The target is the cytotoxic translational repressor of a bacterial toxin-antitoxin stability system.

Target sequence: MVFYDEDIKNDIKKGVLPQQIARLFVHAFQALDQTGDLNLFDIKKLKTSSSDEFYRLRKGKYRAIFTMSGRDFYVHAITKRGEVYRKWP

Starting nanobody (VHH), numbered sequentially along the chain: QVQLVESGGGLVQPGGSLRLSCAASGFSLDDYMMIWVRQAPGKGPEWIAYIVDDIIKYRDDSTKGRFTISRDNAKNTLYLQMTSLKPEDTALYYCARIELEGNGDEYRGPGTQVTVSS

Structure prediction before any mutation:
């Protein structure tokens, strides 16, 4: 199952997260839920010292931050990450 | 050189308040995922809250109502405002920088001790 944080829905309503981008992530997590294959997408495990395992899924300049428990995906945030862009100018 | 230095911990009575600070140097806080983690005696490290861009997340509702994460980009400092402190909040609190690009590397500070005791 895939569970999305309520703030993601609010970001779509406010126009902060474009619907086209939201659909890309929804399709990605649906495929992950169906297959269990993290290699299908640009996913990295975040090396937090926390006992929870954080991951990020990248789509262009957007990243979904999520955790997993068993077969479930918990999508915390979809953020517009401009780290490379900000560092260049 | 990259540094994170926490401060503001100490001994406080139950029901009290503390504000933890995490002063960063050698990088800009707003370029990274910044996270507060605590480790109580005999327990594994537990994330509390993080901020990335303008998005703030808390681990659970019990700390969400009592703890507030914030960032001051002008001072390059991360904060954790803690209220209604309980003995169960006794732990070493540290901040960490998480790289979302590349290998997901963590850089963390040495931490500041919070002790809640009557």
């Amino acid at each position: 199952m895939v569970f999305y944080d309520e703030d993601i829905k609010n970001d779509i309503k406010k126009g902060v997260l474009p619907q086209q981008i939201a659909r890309l992530f929804v399709h990605a997590f649906q495929a992950l839920d169906q297959t269990g294959d993290l290699n299908l997408f640009d996913i990295k495990k975040l090396k937090t010292s926390s006992s929870d395992e954080f991951y990020r899924l990248r789509k262009g300049k957007y990243r979904a931050i999520f955790t997993m428990s068993g077969r479930d995906f918990y999508v915390h945030a979809i953020t517009k990450r401009g780290e490379v862009y900000r560092k260049w100018p | 050189q990259v540094q994170l230095v926490e401060s503001g911990g100490g001994l406080v009575q139950p029901g009290g308040s503390l504000r933890l600070s995490c002063a960063a140097s050698g990088f800009s806080l707003d370029d990274y995922m910044m996270i507060w983690v605590r480790q109580a005696p005999g327990k594994g490290p537990e994330w509390i809250a993080y901020i990335v861009d303008d998005i703030i997340k808390y681990r659970d509702d019990s700390t969400k109502g009592r703890f507030t994460i914030s960032r001051d980009n002008a001072k390059n400092t991360l904060y954790l405002q803690m209220t209604s402190l309980k003995p169960e909040d006794t732990a070493l609190y540290y901040c960490a920088r998480i790289e979302l690009e590349g290998n997901g590397d963590e850089y963390r500070g040495p931490g500041t001790q919070v002790t809640v005791s009557s």

All structures and binding changes here are computed predictions, not measurements.

The likely effect of the first trial, I55S with E99Y, is much weaker binding than the starting design's. Binder I55 in CDR2 rests against target A77 and T79, while E99 in CDR3 only grazes target L46. The variant has no reliable pose, and the loss of isoleucine's packing cannot be separated from the added bulk of tyrosine. The starting design remains the current lead.

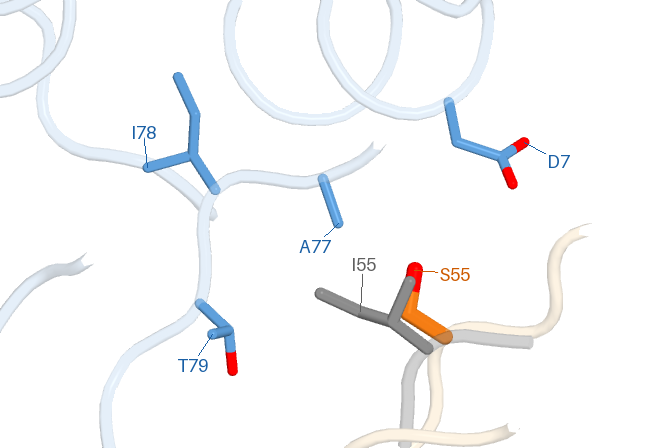
I55S near target D7, A77, I78 and T79, with the old side chain gray, the new one orange and target residues blue. Throughout, dashed lines are the polar contacts of just the one model drawn; some don't hold up in repeat predictions, and the text doesn't count them.

Looking at Y50L, the predicted binding verdict is neutral. This CDR2 tyrosine lies against target F54, I65 and H76 and hydrogen-bonds to H76. Leucine retains only the F54 contact, which suggests that hydrophobic cover there matters more than the hydroxyl. The edit is not kept.

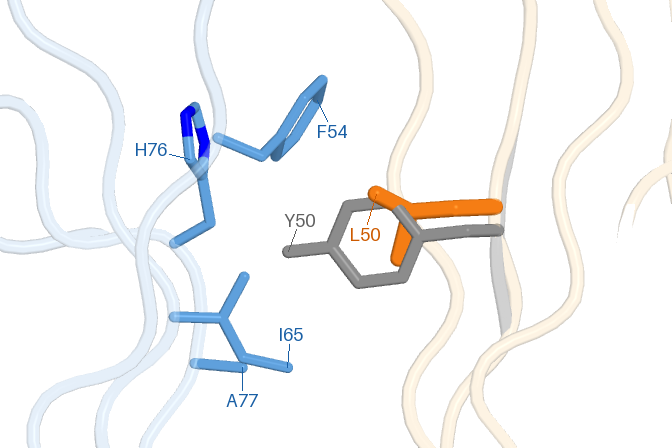
Y50L with target F54, I65, H76 and A77.

Next is D105H, and the predicted call is that it reduces binding. Binder D105 in CDR3 forms a salt bridge with target K47, whereas histidine hardly reaches that lysine. A mostly uncharged ring is probably a poor substitute for the carboxylate, and D105 stays.

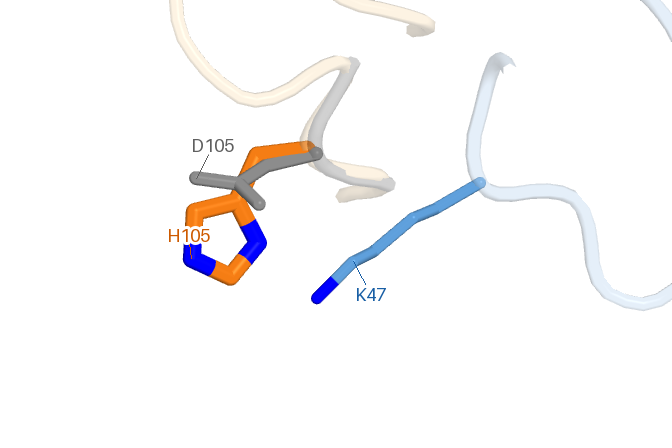
D105H with target K47.

I98T with L100G vs. the current lead: predicted to be far weaker. In CDR3, I98 contacts target L46 and T48, and L100 contacts target L46 and I65 while its backbone hydrogen-bonds to target R56. The variant cannot be placed with confidence. Both edits remove nonpolar surface and glycine may also loosen the loop, but neither can be blamed alone.

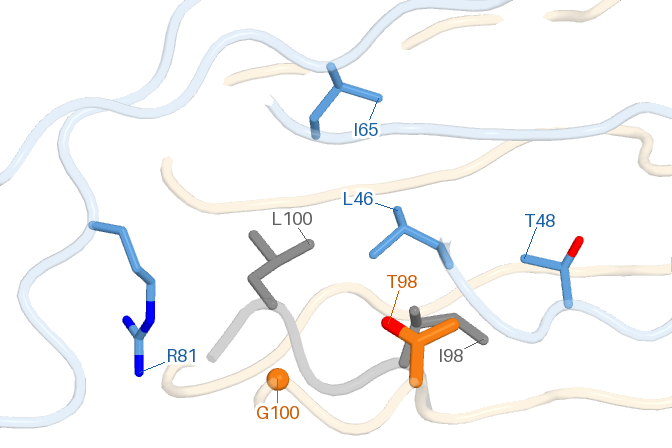
L100G and I98T laid onto the earlier design's pose, with target L46, T48, I65 and R81.

With G104R, the predicted strength of the interaction is essentially undisturbed. Binder G104 in CDR3 shares a backbone hydrogen bond with target K47, which arginine only brushes. The pose shifts, bringing binder I35 against target T48 and binder V37 against target S50, while binder W47 loses its hydrogen bond to target D52. Gains and losses may cancel, and G104 is retained.

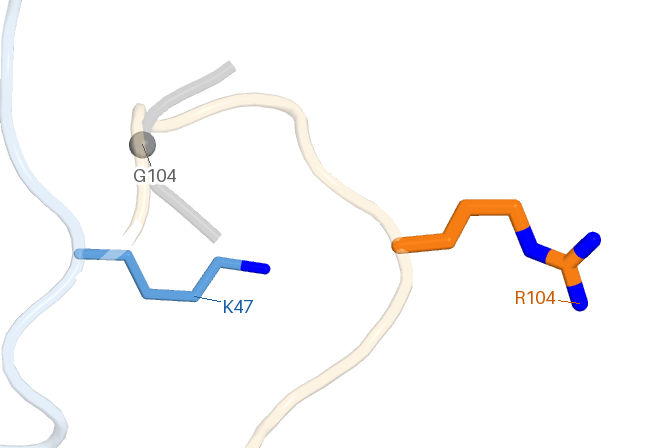
G104R with target K47, the old binder laid onto the new pose.

E106L is evaluated for its effect on binding, and the computed call is strongly unfavorable. Binder E106 in CDR3 sits against target T48 and S49 and hydrogen-bonds to the backbone and side chain of S49. Leucine's side chain cannot make these bonds, which plausibly explains why no dependable pose emerges.

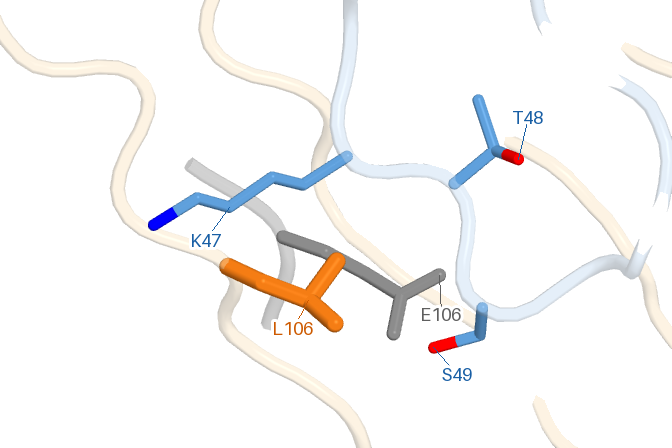
E106L with target K47, T48 and S49.

The expected effect of E101L is that binding gets weaker. Binder E101 in CDR3 forms salt bridges with target R58 and R63. With leucine the pose becomes uncertain, probably because a nonpolar side chain offers these arginines no opposite charge.

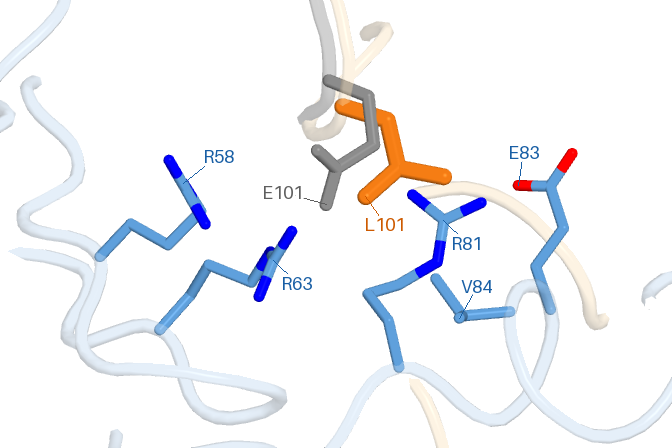
E101L with target R58, R63, R81, E83 and V84.

Looking at K57L with E106R, the modelled verdict is very unfavorable. Binder K57 in CDR2 forms salt bridges with target D5 and D7 and hydrogen-bonds to the backbone of target H76, while binder E106 holds target S49. Leucine removes the charge at 57, and arginine puts a hydrogen-bond donor in place of an acceptor at 106. Either could account for the lack of a trustworthy pose.

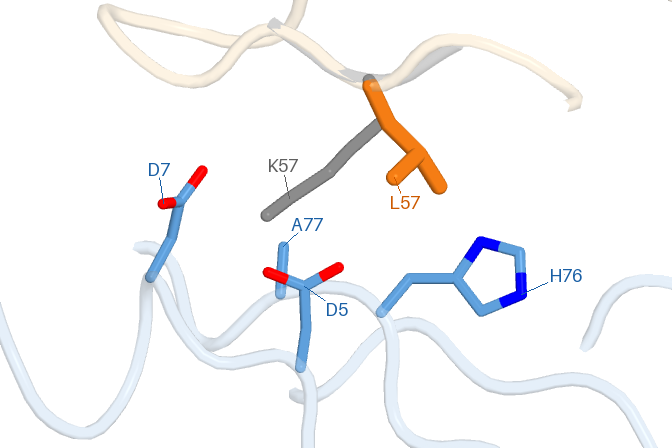
K57L laid onto the earlier design's pose, with target D5, D7, H76 and A77.

The next trial is K57T, for which the predicted call is reduced binding. Threonine is short and neutral, so it cannot replace lysine's salt bridges to target D5 and D7, and the pose is again unresolved. This single edit suggests that binder K57 matters in its own right. The starting design is still the current lead.

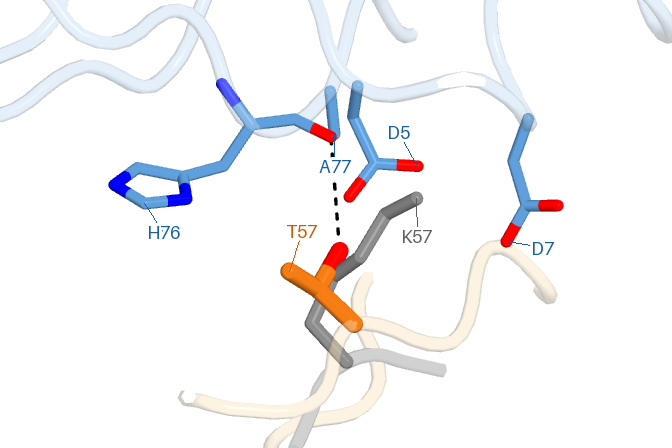
K57T with target D5, D7, H76 and A77.

S28L vs. the current lead: predicted to be stronger. Serine at this CDR1 position has no consistent target contact, but leucine reaches R86 and W88 near the target's C terminus. Nearby, binder D31 gains a salt bridge and a hydrogen bond with target R86, and the backbone of binder D30 bonds to target R81. The larger nonpolar side chain seems to draw the target's tail into the interface. S28L is carried forward.

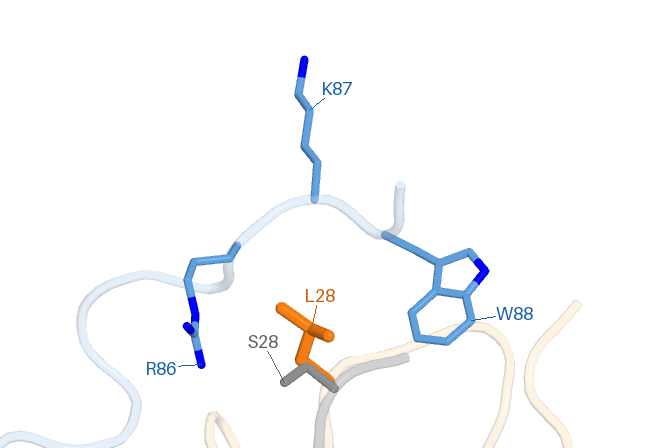
S28L with target R86, K87 and W88.

Due to I56A, the modelled interaction is undermined. Binder I56 in CDR2 only skims target D7, and alanine makes no lasting contact. Its neighbors lose more: binder V52 and D53 come away from target R81, and binder I55 from target A77. Isoleucine may therefore support the shape of the loop, and it stays.

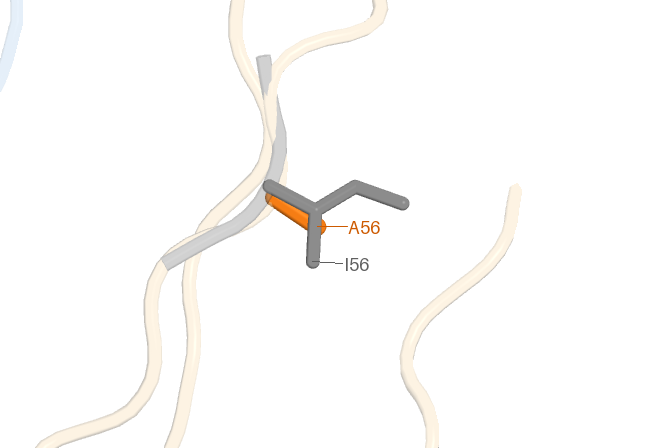
I56A, with no target residue close enough to be drawn.

E101D and G104D are evaluated together, and the predicted call on binding is unfavorable. Binder D101 keeps the salt bridges to target R58 and R63 but loses the packing and backbone hydrogen bond that E101 makes with target Y85 in the current lead. Binder D104 gives up the backbone bond to target K47 and only grazes target K44 and K47. Shorter reach at 101, a disturbed backbone at 104, or both could be responsible, and neither edit is kept.

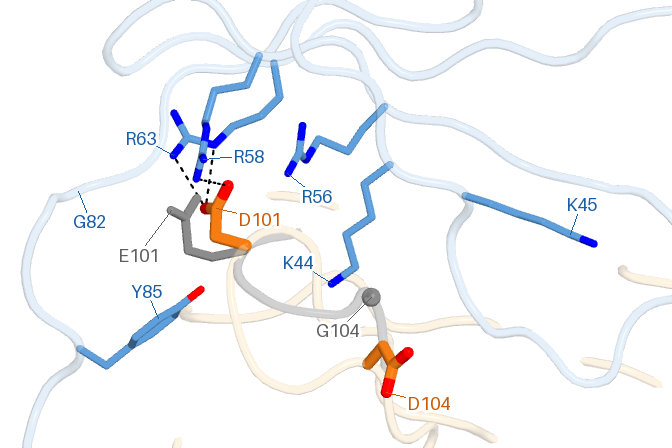
E101D and G104D with target K44, K45, R56, R58, R63, G82 and Y85.

The predicted effect of M34L with I98V is that binding gets stronger. Position 34 in CDR1 has no stable target contact before or after, and V98 in CDR3 keeps target L46 but lets go of T48. Elsewhere, binder D31 gains a salt bridge to target R63 and binder V52 meets target I65, while some CDR1 contacts with the target's tail disappear. The loops may settle into a better fit, though neither edit can take the credit alone. Both join the current lead.

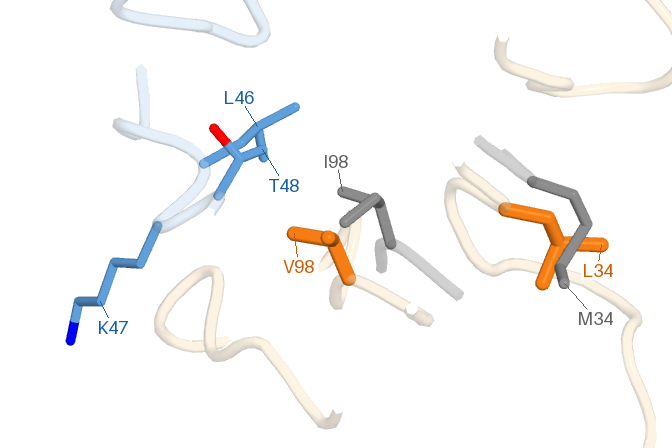
I98V and M34L with target L46, K47 and T48.

Looking at E101A, the computed binding verdict is strongly unfavorable. Alanine touches target Y85 but forfeits the salt bridges to target R58 and R63, and binder D31 also loses its bridge to R63. Renewed CDR1 contacts with the tail do not compensate. Together with E101L, this points to a need for negative charge at binder position 101.

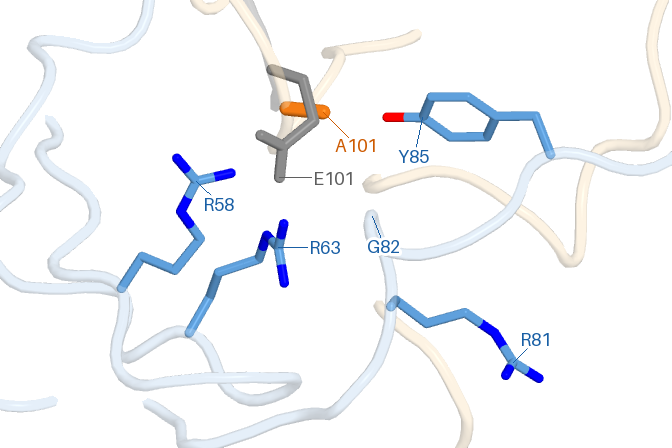
E101A with target R58, R63, R81, G82 and Y85.

Next is I55V, and the predicted call is that it enhances binding. Valine rests on target T79 just as isoleucine does, and nearby binder D53 gains contact with target K80. A slightly smaller branched side chain may let CDR2 sit more snugly, although the contacts explain little of the gain. I55V is carried forward.

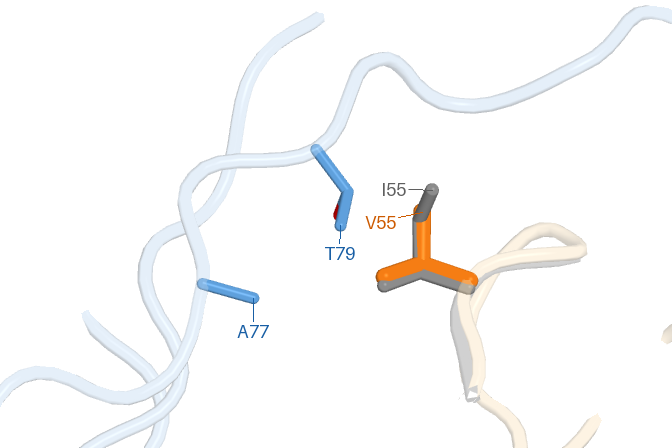
I55V with target A77 and T79.

L28T vs. the current lead: predicted to be about equivalent. Binder L28 now lies against target K87 and W88, while threonine has no persistent contact, and binder M33 picks up target L46. Given the earlier gain from S28L, the contacts do not readily explain this tolerance, though the intervening edits may have made the tail less important. L28 stays.

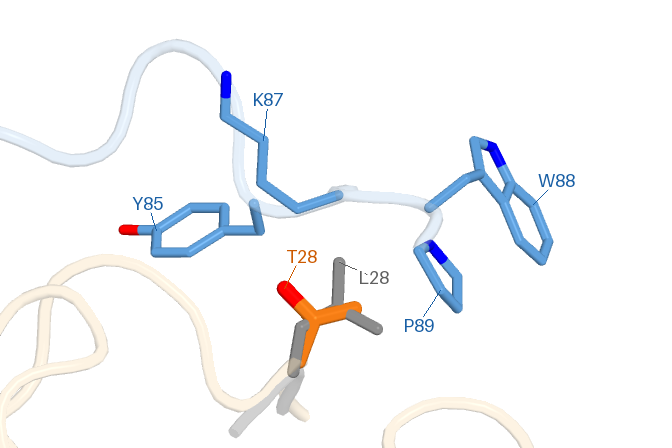
L28T with target Y85, K87, W88 and P89.

With D53Y, the expected strength of the interaction is largely unchanged. Binder D53 in CDR2 has a salt bridge to target R63, a hydrogen bond to target T79 and packing against T79 and K80. Tyrosine instead lies against target K80 and R81, apparently trading polar bonds for packing of similar value. The edit is not adopted.

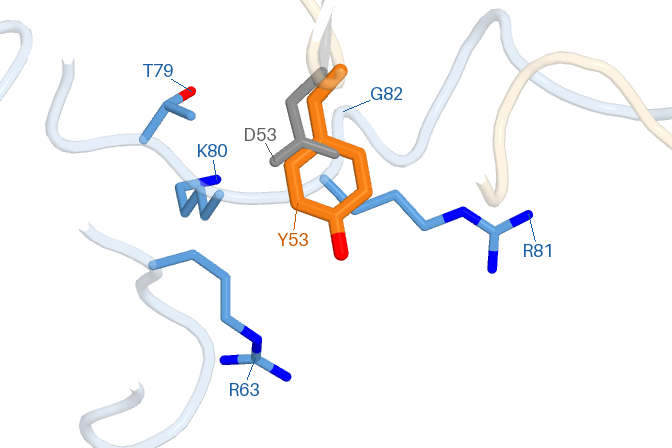
D53Y with target R63, T79, K80, R81 and G82.

The best design overall carries S28L, M34L, I55V and I98V. It is predicted to bind far better than the starting nanobody, and its interface is modelled with confidence.

Final sequence: QVQLVESGGGLVQPGGSLRLSCAASGFLLDDYMLIWVRQAPGKGPEWIAYIVDDVIKYRDDSTKGRFTISRDNAKNTLYLQMTSLKPEDTALYYCARVELEGNGDEYRGPGTQVTVSS

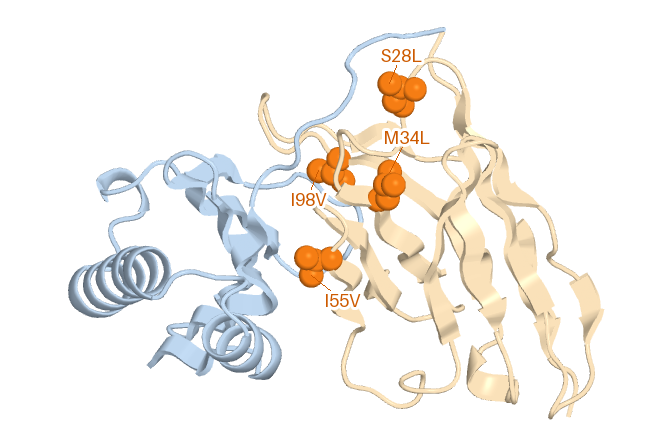
The whole final complex, with the target pale blue, the binder pale orange and side chains that differ from the start as orange spheres.

Against this target, the predictions favor matched polar contacts around a hydrophobic center. On the binder, that means an acid at 101, with glutamate the best supported, for target R58 and R63. It also means aspartate at 105 for target K47, lysine at 57 for target D5 and D7, and glutamate at 106 to accept hydrogen bonds from target S49. Binder V98 and L100 cover target L46, while binder Y50 and the untested framework residue W47 cover target F54.

Around these, the predictions favor valine at binder position 55, isoleucine over alanine at 56, and L34 paired with V98. Leucine at 28 improves on serine, though threonine does about as well in the final background. Y50L, D53Y and G104R are tolerated without gain. The edits to avoid are those that remove the charge at 57, 101, 105 or 106, along with the pairs I55S with E99Y, I98T with L100G, and E101D with G104D.